# Binding the Edge of a β-Sheet in a LysR Domain

The edge of a β-sheet poses a double problem: its backbone needs precisely placed hydrogen-bond partners, while neighboring side chains demand matching shape and charge. On the LysR substrate-binding domain-containing protein from Streptococcus, the site combined an edge strand with a helix bearing both nonpolar and charged residues.

Target sequence: MQFNATDALEQLLNRQLDIALAITSSLPNITELEATFLYQSPIYLVVENSHPLSTLKTAKSTDLNNQTLMVSQISPKELKEAQEKVISKSQVKTFDSPNHSSTITNILSGRGVCLVPGFLKDNTPNLMWIPFEETSGIACSIVKRKDNHREVVQDFQKLLNKLLQDN

Starting minibinder, 77 residues: SDDDEELVAELEGLEPELVRRFIKEVKELVESGEVKGITVKEDEPPSGALIAVKVDDDGKATVRILRRFLLALLARR

Predicted starting complex, target first:
């Protein structure tokens, strides 16, 4: 029997947490836990407002030809797969950007573009968020122990549904 | 109100407008009776989670949430 090494899953199993929202693809099949799909996050190409790509309604891998694409080794599986599609289908330079804050700063200064999960999309000024076509996105699930019958799980699931469903 | 002020103190690392919107949504959730108060922290949740929740024996919920995820959730409204 295999356990995921993430701290969130360990804390659920030892009852230090009641619920967590996590990326579904990161979840092992653990008998004591259940995951309930909540949200499919798109992946966006993020550029600065005046970037030539900023007028696209959607982005394909080939649209990124001759761009500098920021990547991170700690990206979720689906994001890495999207980055790999761009690299395989276009002429990009890549450069490691280790965290979200550095990535945003580099975009705004004109040093590159990035693929970013939609669950991080916000109202930061001077960014354009363009849906990336060549992905199914990133599934996110509520995770709890199967024996956890507390109403707080339902309350937080309802809260997250309300916040994620409102456009 | 006194409840709003207490929750704002626990959220001091977040923008005030976002805190007020979050408090409004949370008030609608307190209907269960199991949650008697909510503390939200700007701490990083445990590895592998975007949000993590523990409700203690007194009915107080501690919510740990990535700041950028909270900002993104509230921006969708």

Every structure here, and every gain, loss or lack of change in binding, was computed rather than measured. Each mutant of the binder was compared with the template, the best design up to that point.

## The second helix and the pairing strand

In L71F+A72D+R77P, the binder's second helix and tail were altered. Ala72 had packed against target Leu120 and Lys121, while Leu71 and Arg77 had only grazed target Asp122 and Asp166. The calculation strongly disfavored this mutant, and no reliable complex emerged. A carboxylate may have fit poorly in alanine's small space, although the mutations were not separated.

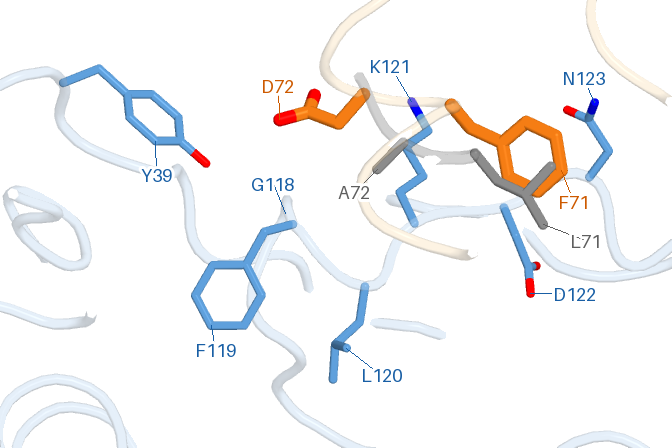
A72D and L71F near target Leu120, Lys121 and Asp122, with old side chains gray, new ones orange and target residues blue. Dashes in these pictures mark polar contacts in a single prediction; the text goes by what most predictions agree on, which may be fewer bonds.

V53F+F69M changed two nonpolar contacts. Binder Val53, in the second strand, had paired with the backbone of target Asp18 and Ile19 and packed against Ile19 and Phe156; binder Phe69 had rested on target Leu21 and Phe119. Predicted binding was essentially unchanged. Phe53 kept valine's contacts and Met69 retained target Phe119, suggesting that both sites accepted other hydrophobic shapes.

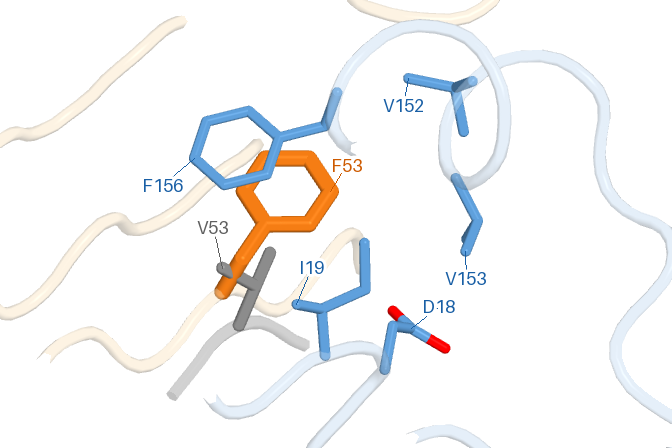
V53F beside target Asp18, Ile19 and Phe156.

## The loops and flanking contacts

S47D+R76S+R77Q replaced loop residue Ser47, which had contacted target Asp7 and Ala8, and both tail arginines, of which Arg76 had hydrogen-bonded to target Tyr39. The mutant performed comparably in silico. Asp47 lay against target Gln2, Ser76 hydrogen-bonded to target Asn167, and Gln77 brushed that same residue. New polar contacts apparently offset the old ones.

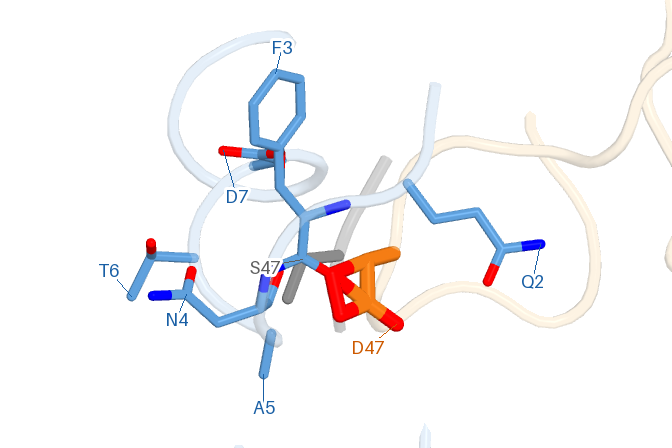
S47D beside target Gln2 through Asp7.

In F22Q+G48P+L50S, binder Phe22 had grazed target Leu159, Gly48 had lightly touched the target's edge strand, and Leu50 had both paired with and packed against target Leu21. Predicted binding was sharply reduced, with no dependable pose. Proline may have distorted the loop leading into the binder's pairing strand, but the other mutations could have contributed.

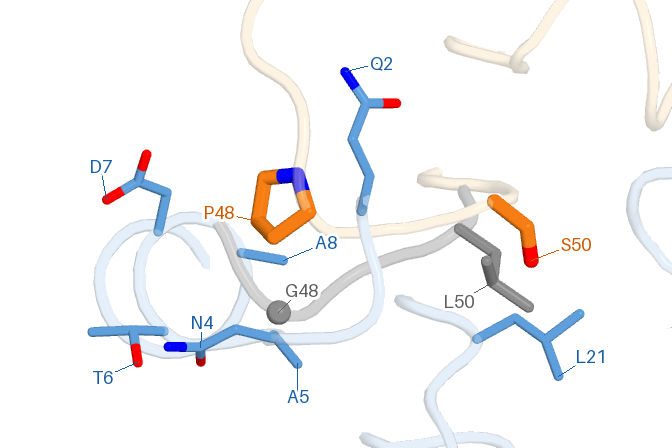
G48P and L50S near target Asp7, Ala8 and Leu21.

L29M+S47V+L50V revisited that loop and changed first-helix Leu29, which had packed against target Asp155 and Leu159. The mutant underperformed badly in silico and could not be placed confidently. Two β-branched valines might have restricted the loop, though the earlier contacts did not identify a cause.

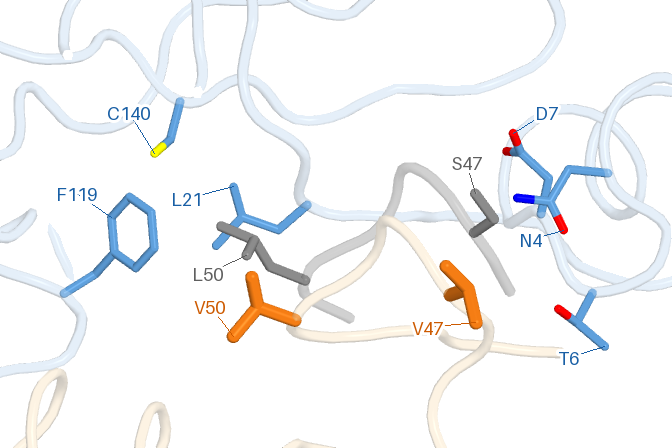
S47V and L50V near target Asp7, Leu21 and Phe119.

E34Y+F69I combined a mutation at loop residue Glu34, which had barely reached target Glu151 and Val152, with another replacement of Phe69. The calculation showed no clear preference. Tyr34 packed against both target residues and hydrogen-bonded to Glu151, while Ile69 traded target Leu21 and Phe119 for Leu120. Gains and losses may have canceled.

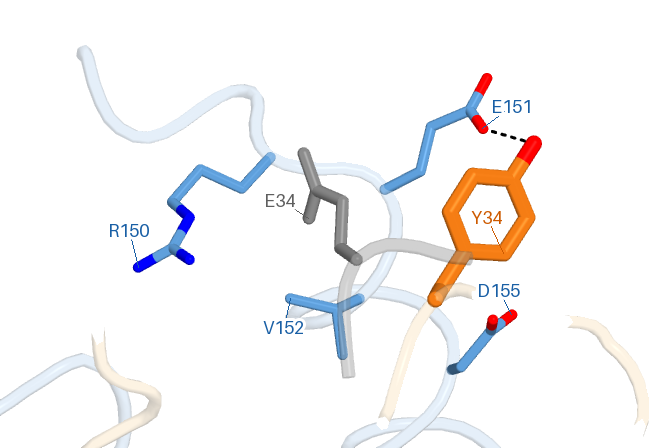
E34Y beside target Glu151 and Val152.

A49I+L71R altered two lightly engaged binder residues: Ala49, near target Ala8, Ala20 and Leu21, and Leu71, near target Asp122. The pair was predicted to strengthen binding and became the template. Ile49 packed among target Phe3, Ala5, Ala8 and Ala22, Arg71 formed a salt bridge with Asp122, and binder Gly48 gained a backbone hydrogen bond to target Ile23. Filling a nonpolar gap and complementing an acid were both plausible contributions.

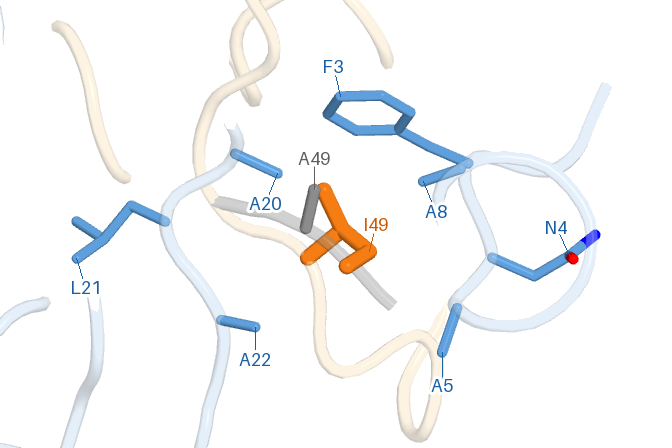
A49I among target Phe3, Ala5, Ala8 and Ala22.

In D57Q+R76L, binder Asp57 had skimmed target Arg150, and Arg76 had hydrogen-bonded to target Tyr39. Predicted binding fell steeply. Neither new side chain held a steady contact, the binder shifted, and its Glu25 lost a salt bridge to target Lys162. Since serine had been tolerated at position 76, losing arginine alone seemed an insufficient explanation.

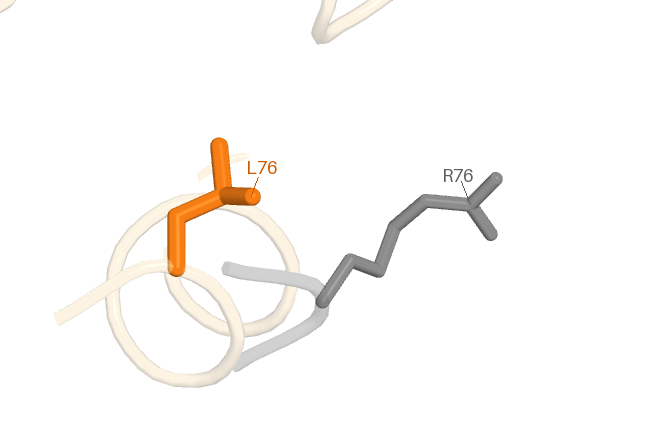
R76L, with the old binder laid onto the new pose and no target residue close enough to draw.

F69L+A72R returned to the second helix, where Phe69 now touched target Leu21, Phe119 and Leu164, and Ala72 touched target Leu120. The mutant was expected to reduce affinity greatly, and no credible pose was found. Because methionine and isoleucine had been accepted at position 69, suspicion fell on Arg72, perhaps too bulky for alanine's place.

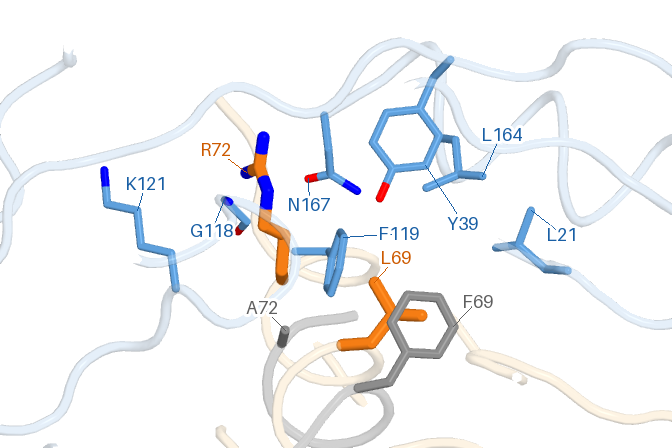
A72R and F69L near target Leu21, Phe119 and Lys121.

## The hydrophobic center and its rim

L29H+I51M changed binder Leu29, lying against target Leu159, and strand residue Ile51, which had paired with target Leu21 and packed against Leu21 and Leu160. The calculation favored this mutant, making it the new template. His29 kept the Leu159 contact and hydrogen-bonded to target Lys162; Met51 preserved the backbone pairing and reached target Phe156. A polar group at the rim and a flexible nonpolar chain at the center may each have helped.

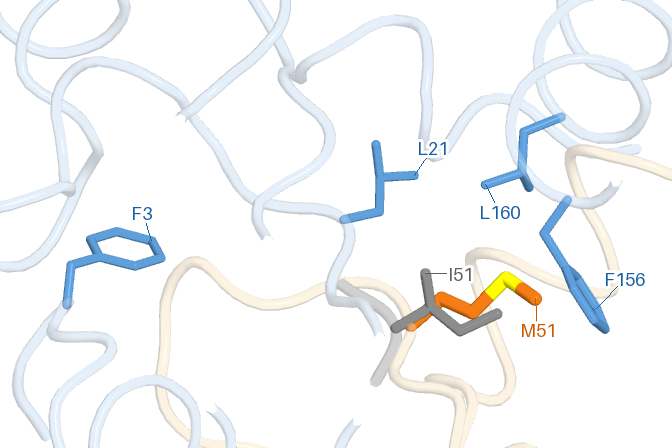
I51M among target Leu21, Phe156 and Leu160.

G48A+V53N+K54E involved binder Gly48, bonded to the backbone of target Ile23; Val53, against target Ile19 and Phe156; and Lys54, salt-bridged to target Asp18 but close to Arg150. Predicted binding was greatly reduced, leaving no trustworthy pose. Likely liabilities included an amide in a hydrophobic patch, an acid facing Asp18, and the loss of glycine's flexibility.

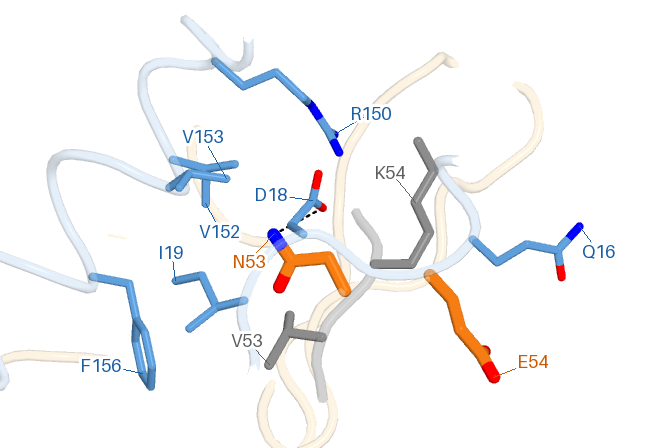
V53N and K54E near target Asp18, Ile19, Arg150 and Phe156.

In E15D+F69P, binder Glu15 had made no lasting target contact, whereas Phe69 had covered target Leu21, Phe119 and Leu164. This pair was heavily disfavored by the calculation and gave no reliable complex. Proline, which lacks a backbone NH, probably disturbed the second helix.

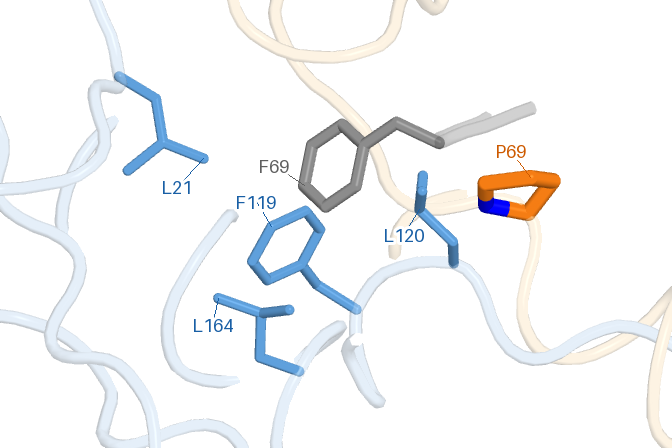
F69P, laid onto the earlier design's pose, near target Leu21, Phe119 and Leu164.

P46V+V53K replaced loop residue Pro46, then against target Asn4, and the strand's Val53. It was predicted to weaken binding severely, and its placement was uncertain. Burying lysine against target Ile19 and Phe156 would be costly, consistent with the asparagine and phenylalanine results, but Val46 could also have been responsible.

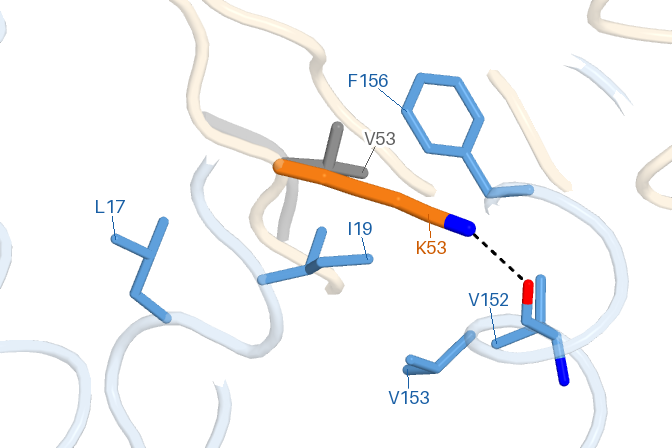
V53K near target Ile19, Val152 and Phe156.

## Loop positions around the sheet

L11D+D43E changed two binder loop residues that had no steady target contact. Predicted binding stayed about level, and the template was retained. Both replacements remained out of contact, which probably explained the indifference, although binder Ser32 gained a hydrogen bond to target Asp155.

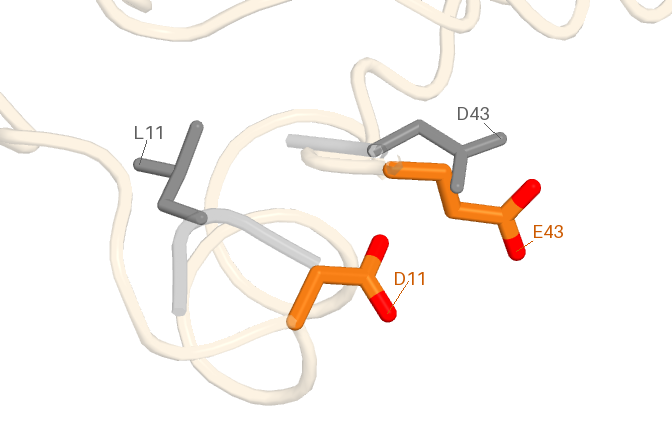
D43E and L11D, with no target residue close enough to draw.

P46V+F69E again removed binder Pro46 from beside target Asn4, and put an acid in place of Phe69 and its nonpolar contacts. The mutant underperformed by a wide margin in silico, without a convincing pose. Glutamate likely suited target Leu21, Phe119 and Leu164 poorly, but Val46, shared with another strongly disfavored mutant, remained a suspect.

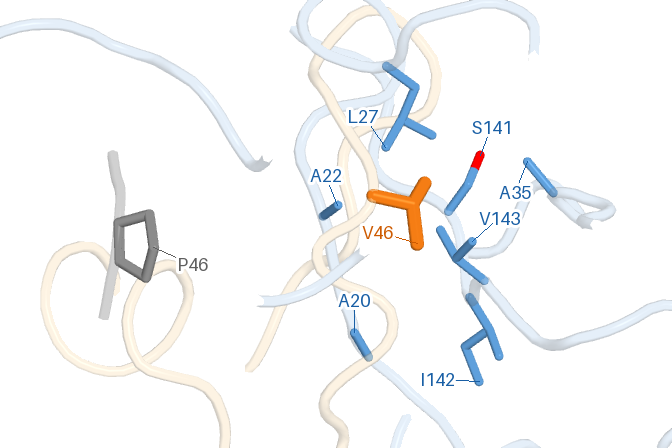
P46V, laid onto the earlier design's pose, near target Ala20, Ala22 and Ile142.

In H29N+E31D+L50D, binder His29 had contacted target Leu159 and Lys162, Glu31 had bonded through its backbone to target Asp155, and Leu50 had paired with target Leu21 and packed against Leu21 and Phe119. The combination was expected to enhance affinity and was carried forward. Asn29 kept the Lys162 hydrogen bond, and Asp31 kept its backbone bond despite lying near acidic target Glu151 and Asp155. Asp50 gave up the backbone pairing but still touched Leu21 and hydrogen-bonded to target Tyr39. That polar partner may have compensated for leucine's loss, though no mutation was isolated.

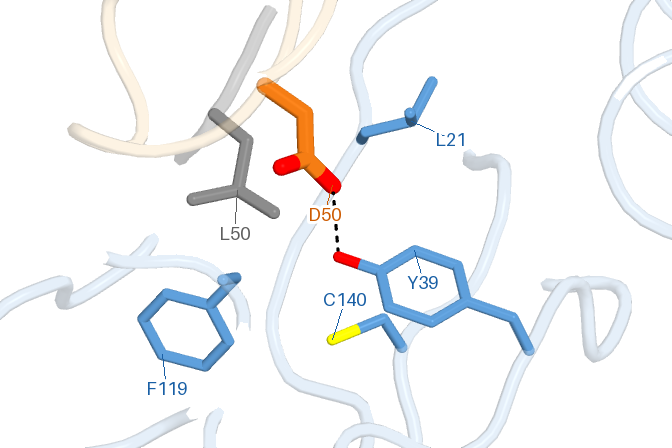
L50D beside target Leu21, Tyr39 and Phe119.

## What the target wants from a binder

That mutant was the best overall, with a confidently modelled interface and predicted binding far better than the start. It carried L29N+E31D+A49I+L50D+I51M+L71R.

Final sequence: SDDDEELVAELEGLEPELVRRFIKEVKENVDSGEVKGITVKEDEPPSGIDMAVKVDDDGKATVRILRRFLRALLARR

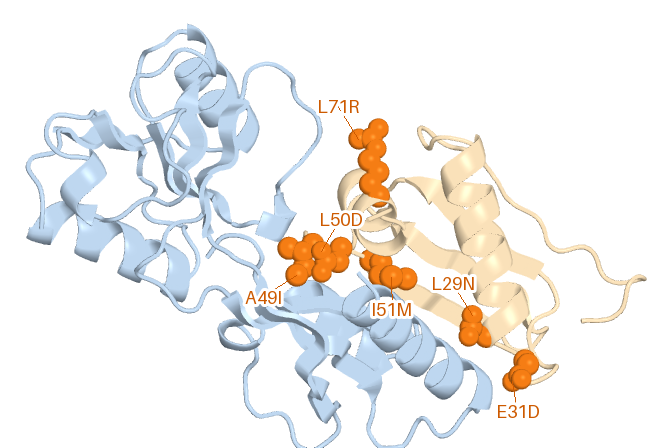
The final complex, with the target pale blue, the binder pale orange and side chains differing from the start as orange spheres.

The predictions favored a binder strand that paired, through positions 51 to 55, with target Asp18, Ile19 and Leu21. They favored nonpolar side chains at binder positions 49, 51, 53 and 69, covering target Phe3, Ile19, Leu21, Phe156, Leu160 and Leu164. Around this center, the preferred design placed binder Lys54 against target Asp18, Glu25 and Asn29 against target Lys162, and Asp50 against target Tyr39. Binder Arg71 was retained, although its salt bridge was not evident in the final model.

The calculations disfavored mutants with polar or charged residues at binder position 53, proline or glutamate at 69, large or charged residues at 72, or replacements of Pro46 and Gly48. Because mutations always came in combinations, these preferences were inferences about individual positions.